# A minibinder against holo-[acyl-carrier-protein] synthase

The starting design was a 73-residue minibinder whose second and third helices lay across the strands of its target, holo-[acyl-carrier-protein] synthase from Paenibacillus. All structures and outcomes here came from computation, not from measurements of affinity.

Target sequence: MIYGVGIDLQSVPQMDEAIGRQGERFLRKIFTPGEIAYCSKHRGAARHYAVRWAAKEAFYKAIGDVLPRKYGFLDVEVRNLPSGRPVLELHGSTGEAAAHYGLSFRISLSHSGDYALAQVLAIQEAGRAFPGLEPMREHAAGEAIRLC

Starting design: SREEIEALYRAFERLLERARHADPEARPILRDEIVEVLQSLQEALASSGFDIEEYQEIMDELLRRLLAVLSRR

In silico complex, binder last:
């Protein structure tokens, strides 16, 4: 079952400009060490960074509509399989939440000319709604506060 | 709904054709409009009971067409 979807389009020249102006500190705020190592090996690294930024933005659009929480970009990593196919690897609290909710993700990354494009599809295990994933915490917390 | 999907697809087609023939100055504005339509279309497809493979085939084609138009500078 499709749980959520997102797309994002990024300018490669604008990414190149941001990298040039802000340097490594900017990269470390957004990209994992593995992503930096991968992108920096390539001539024209900006398009590799741009498509990874687009993937992170698309990811948060996909879960922002169906999960109530938003996590940082460093928890979301684009990795390349030996075949060259990109996948998402989730870390920290984002990875734990995705596993708890039974979510997996598919991504498509493309670039052409001055543009990078990413699509993220969040997939929930078939036939499974997560009982108790409605905002139980808010209801219970509100009742407990009133009683206290 | 199927009716909403068809309307969004027609809007995408019209905007894409305008972008193919647009001056470079107008293309960024049309690009942003096309992305907004695609975002609405992917949400409509995702909520309409398409299986994952059908959804991916449709969206992969639409995204490929967008990039092809944007790359024609």
């Amino acid at each position: 079952m499709i749980y959520g979807v997102g797309i994002d389009l990024q300018s490669v020249p604008q990414m190149d400009e941001a990298i040039g102006r802000q340097g490594e500190r900017f990269l470390r705020k957004i990209f994992t060490p593995g992503e930096i190592a991968y992108c920096s090996k390539h001539r024209g690294a900006a398009r590799h960074y741009a498509v990874r930024w687009a993937a992170k933005e698309a990811f948060y659009k996909a879960i922002g509509d169906v999960l109530p929480r938003k996590y940082g970009f460093l928890d979301v990593e684009v990795r390349n399989l030996p075949s060259g196919r990109p996948v998402l690897e989730l870390h920290g609290s984002t990875g734990e939440a995705a596993a708890h909710y039974g979510l997996s993700f598919r991504i498509s990354l493309s670039h052409s000319g001055d543009y990078a494009l990413a699509q993220v599809l969040a997939i929930q295990e078939a036939g499974r709604a997560f009982p108790g994933l409605e905002p139980m915490r808010e209801h219970a917390a509100g009742e407990a506060i009133r009683l206290c | 709904s199927r009716e909403e999907i068809e309307a969004l697809y027609r809007a995408f087609e019209r905007l894409l054709e305008r972008a193919r023939h647009a001056d470079p100055e107008a293309r960024p504005i049309l690009r942003d409009e096309i992305v907004e339509v695609l975002q609405s279309l992917q949400e409509a497809l995702a909520s309409s009971g398409f299986d994952i493979e059908e959804y991916q085939e449709i969206m992969d084609e639409l995204l490929r067409r967008l990039l092809a138009v944007l790359s024609r500078r």

On helix 2, binder V35, L38, Q39, Q42 and A46 covered a nonpolar strip formed by target I2, V5, I7 and L9. Helix 3 ran from target R106 and I123, past L121, Q119 and L117, to S112 and Y115. This design served as the first lead.

## Candidate 1: E53K

The E53K mutation was predicted to reduce binding greatly. Binder E53, on helix 3, had formed a salt bridge with target R106, whereas the lysine variant could not be placed reliably on the target. Bringing two positive charges together probably caused repulsion.

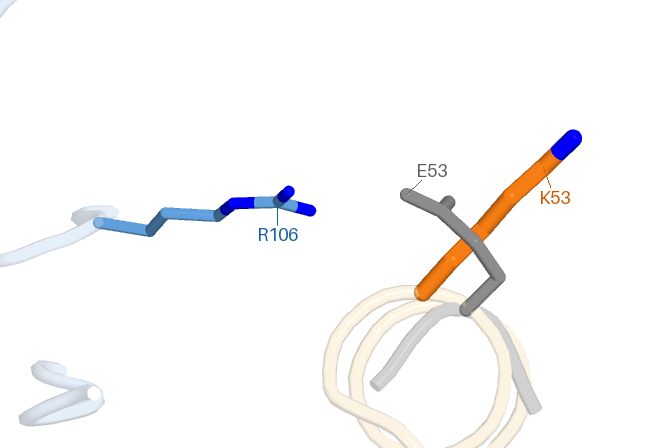
E53K overlaid on the earlier pose beside target R106, with the old side chain gray, the new one orange and target residues blue. In every panel, a dashed line is a polar contact in that particular model; a bond that most other predictions lack is treated as absent in the text.

## Candidate 2: V35G and M59L

The V35G/M59L variant was expected to bind far less tightly than the current lead. Binder V35 had rested on target L9, and binder M59, on helix 3, on target Q119. Afterward, no dependable binding arrangement emerged. Glycine removes a side chain and tends to destabilize helices, but neither mutation was tested alone.

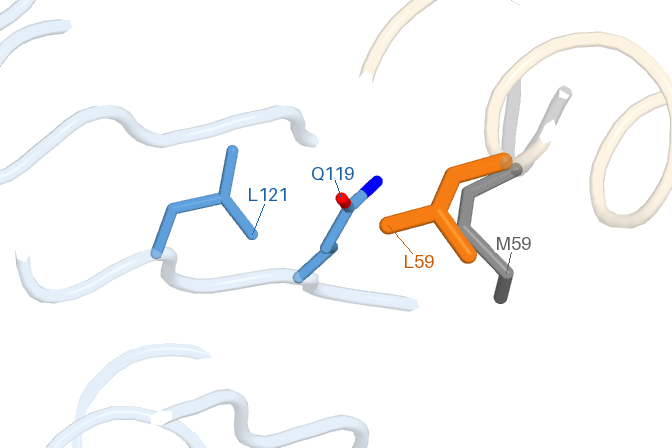
M59L with target Q119 and L121.

## Candidate 3: Q39V

Given Q39V, the binder was predicted to bind much worse. Both glutamine and valine at this helix 2 position touched target I7, so the contacts did not explain the drop.

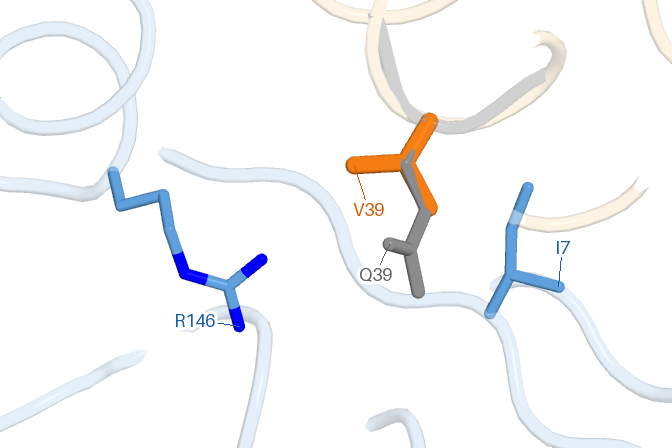
Q39V with target I7 and R146, the old binder overlaid on the new pose.

## Candidate 4: Y55F and R73Y

Together, Y55F and R73Y improved predicted binding. On helix 3, binder F55 stayed against target I2, V5 and L121 but, lacking the hydroxyl, lost the hydrogen bond to target Q119. At the binder's tail, R73 had only grazed target D114, whereas Y73 lay against target Y115.

The binder shifted, and its Q56 switched hydrogen-bond partners from target R106 to Q119. Either a less polar ring in a hydrophobic patch or the new aromatic contact may have helped. Both mutations were carried forward.

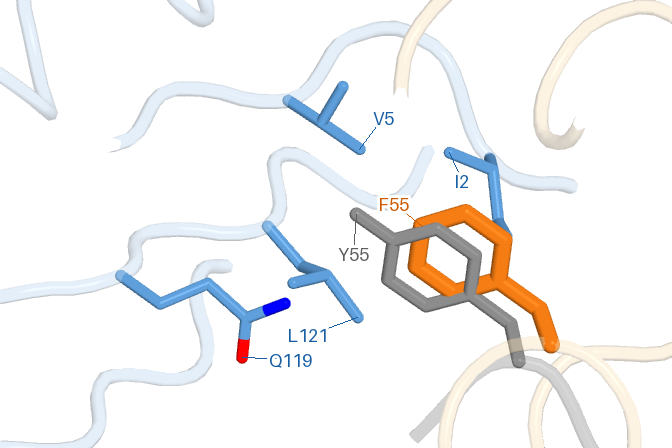
Y55F with target I2, V5, Q119 and L121.

## Candidate 5: L63V

The L63V variant was expected to bind more tightly than the current lead. Valine, midway along helix 3, kept leucine's contacts with target L117 and Q119. The binder moved, bringing its Q42 into a hydrogen bond with the backbone of target G6 and its E43 against target V5, while some other hydrogen bonds disappeared. The shorter side chain may have let the helices settle better. L63V joined the lead.

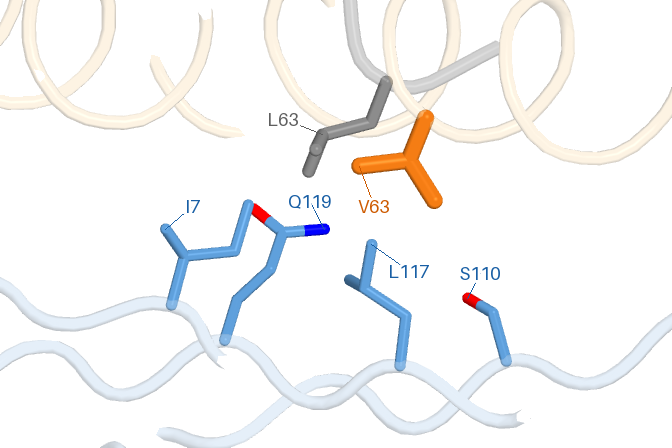
L63V with target I7, S110, L117 and Q119.

## Candidate 6: L67S

With L67S, the binder was predicted to bind much worse. In the current lead, L67 on helix 3 sat against target S110 and H111. Serine lost that packing, and in the shifted pose it made a backbone hydrogen bond to target S112. That bond apparently could not replace leucine's nonpolar bulk.

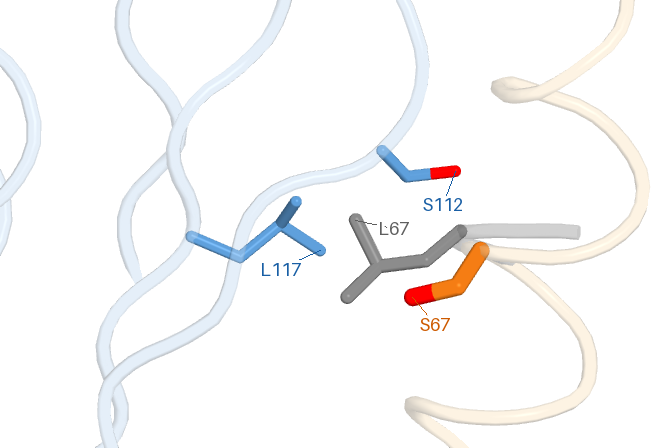
L67S with target S112 and L117, the old binder overlaid on the new pose.

## Candidate 7: I52D

The I52D mutation reduced modelled binding. Binder I52, early in helix 3, had contacted target I2, R106 and I123. As the pose changed, aspartate kept target I123 and formed a salt bridge with target R106, but lost target I2. The charge pair probably did not repay the lost hydrophobic contact and the cost of shielding a carboxylate from water.

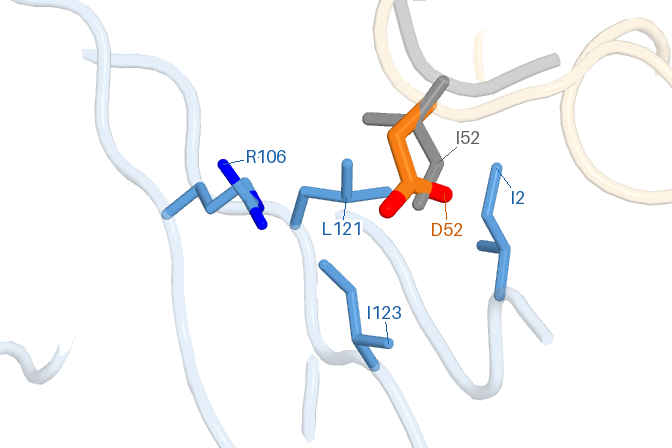
I52D with target I2, R106, L121 and I123.

## Candidate 8: Q42N and Q56V

The Q42N/Q56V variant was expected to bind far less tightly than the current lead. Binder Q42 had spanned target V5, G6 and I7, but the shorter asparagine reached only V5 and lost the bond to the G6 backbone. On helix 3, binder V56 lost glutamine's hydrogen bond to target Q119 and scarcely reached target R106 and L121. Reduced reach at either position could have been responsible.

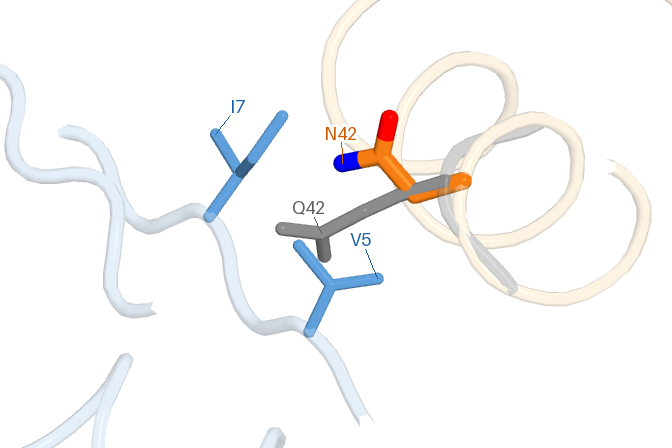
Q42N with target V5 and I7, the old binder overlaid on the new pose.

## Candidate 9: L70W

Given L70W, the binder was predicted to bind far worse. Binder L70, late in helix 3, had bridged target L9 and Y115. Tryptophan retained only target Y115, and the binder shifted, pulling its Q42 away from target G6. The large ring probably could not fit where leucine had.

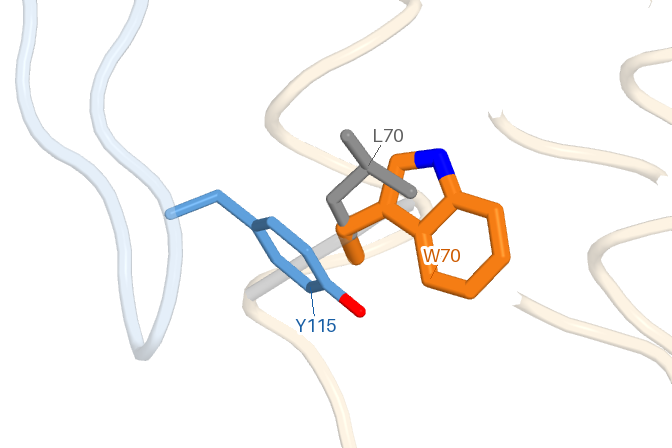
L70W with target Y115, the old binder overlaid on the new pose.

## Candidate 10: Q56H

The Q56H mutation lowered predicted binding. At this helix 3 position, histidine lay against target R106 and L121 but gave up glutamine's hydrogen bond to target Q119. The flexible amide seemed a better match for that polar partner than the rigid ring.

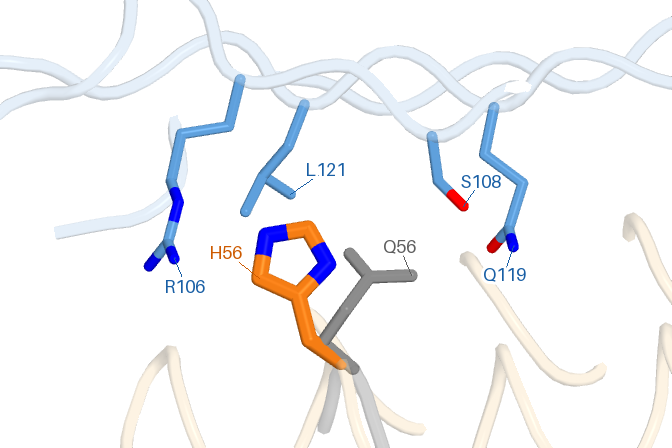
Q56H with target R106, S108, Q119 and L121.

## Candidate 11: V35S

The V35S variant was expected to bind much less tightly than the current lead. Valine on helix 2 had covered target L9, which the smaller, polar serine hardly reached. Binder Q56 also lost its bond to target Q119. This suggested a need for nonpolar bulk at position 35, consistent with the earlier candidate containing V35G.

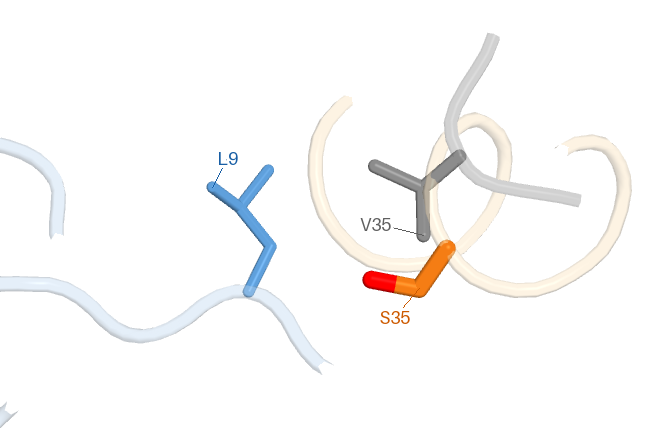
V35S with target L9.

## Candidate 12: E43R and E53I

With E43R and E53I, the binder was predicted to bind about as well as the current lead. On helix 2, binder R43 kept the contact with target V5 and added target M136. Binder I53 lost the salt bridge to target R106 and found no lasting partner. The pose shifted, and binder S47 formed a hydrogen bond with target H139, backbone to backbone.

Gains may have offset losses, or the salt bridge may have mattered less than avoiding a positive charge there. Neither mutation was kept.

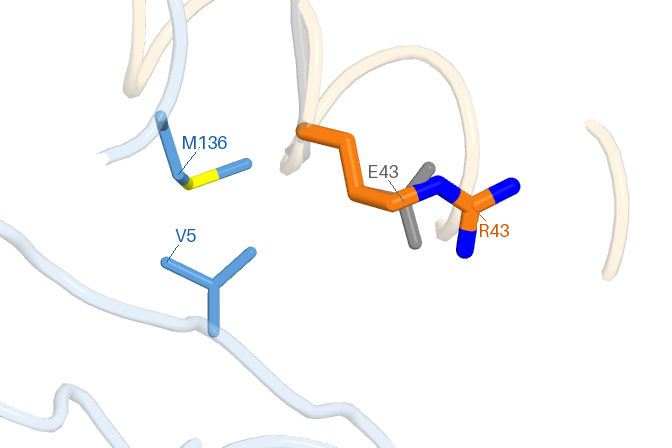
E43R with target V5 and M136, the old binder overlaid on the new pose.

## Candidate 13: L70T

The L70T mutation sharply reduced computed binding. Threonine touched target Y115 but not L9, and binder A46 lost contact with target V5. Both a larger and a smaller replacement had now lost target L9, suggesting that leucine's value lay in reaching both partners.

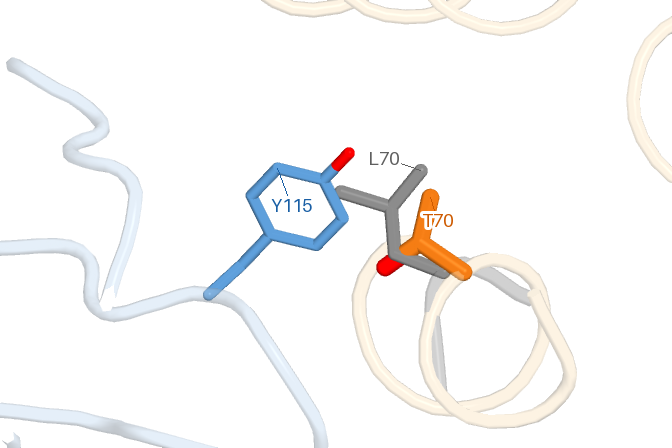
L70T with target Y115, the old binder overlaid on the new pose.

## Candidate 14: E43A and L67D

The E43A/L67D variant was expected to bind far less tightly than the current lead. Binder A43 kept little of glutamate's contact with target V5. In the altered pose, binder D67 left target S110 and H111 to touch and hydrogen-bond with target S112. The result echoed L67S, hinting that polar side chains suited position 67 poorly, though E43A may have contributed.

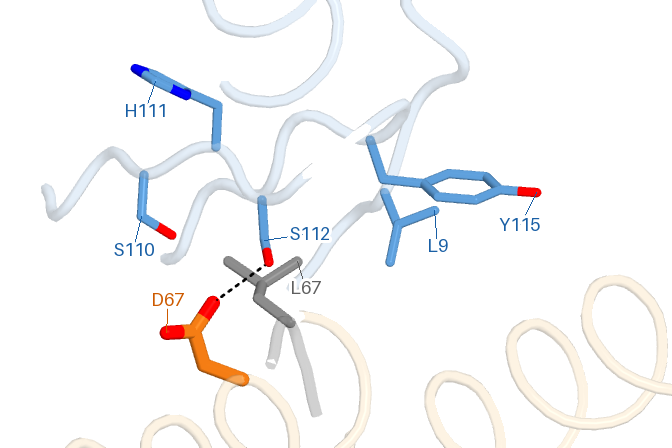
L67D with target L9, S110, H111, S112 and Y115.

## Candidate 15: A46L

Given A46L, the binder was predicted to bind much worse. Leucine touched target I2 and V5, as alanine had, but elsewhere on helix 2, binder Q42 lost target G6 and binder E43 lost target V5. Despite new hydrogen bonds from binder Q39 and Q56, the extra bulk probably crowded a close-fitting spot.

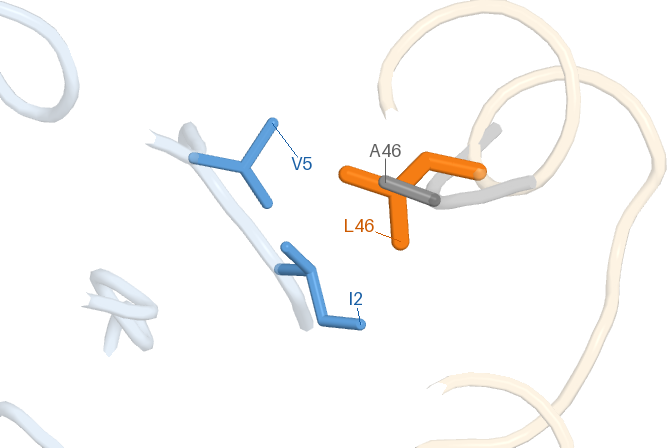
A46L with target I2 and V5.

## Candidate 16: Q42L

The Q42L mutation improved predicted binding. Leucine on helix 2 kept the contacts with target V5 and I7 while giving up the hydrogen bond to the backbone of target G6. As the binder resettled, some helix 2 packing was lost, but its Q39 bonded to the backbone of target V5 and its L67 engaged target S112 and L117. A nonpolar side chain plausibly suited this hydrophobic strip better than an amide. Q42L was kept.

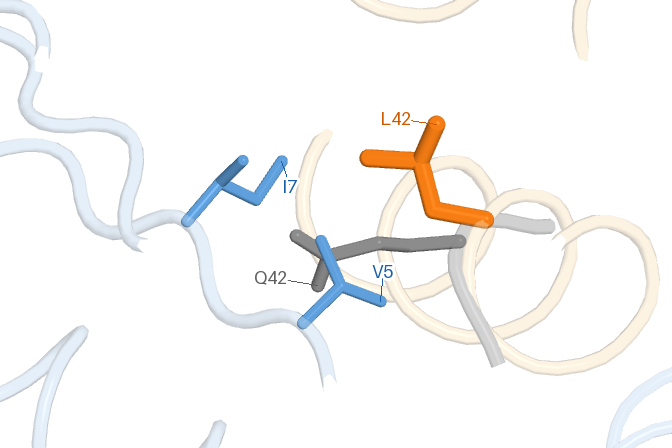
Q42L with target V5 and I7, the old binder overlaid on the new pose.

## The resulting design

The best design overall carried Q42L, Y55F, L63V and R73Y. It had a confidently modelled interface and was predicted to bind far better than the starting design.

Final sequence: SREEIEALYRAFERLLERARHADPEARPILRDEIVEVLQSLLEALASSGFDIEEFQEIMDELVRRLLAVLSRY

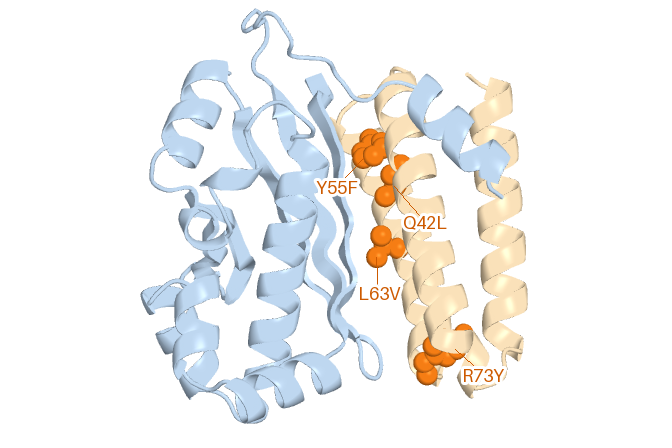
The whole final complex, with the target pale blue, the binder pale orange and the mutated side chains as orange spheres.

## What this target wants from a binder

The predictions favored well-sized nonpolar side chains along the target's strands. These were binder V35 on target L9, binder L42 on target V5 and I7, binder I52 on target I123, binder V63 and L67 around target L117, and binder L70 across target L9 and Y115. Binder F55, against target I2, V5 and L121, and binder Y73, against target Y115, were favored as a pair.

Among the binder's polar residues, the predictions preferred glutamine at 56 and at 39, where it ultimately bonded to the backbone of target V5 and I7. Glutamate at 53 suited target R106, although that salt bridge was dispensable in one double mutant.

They disfavored lysine at binder position 53, extra bulk at 46, small polar or charged replacements at 35, 52 and 67, and side chains at 70 that failed to reach target L9. A new hydrogen bond or salt bridge generally did not make up for replacing a well-fitted hydrophobic side chain.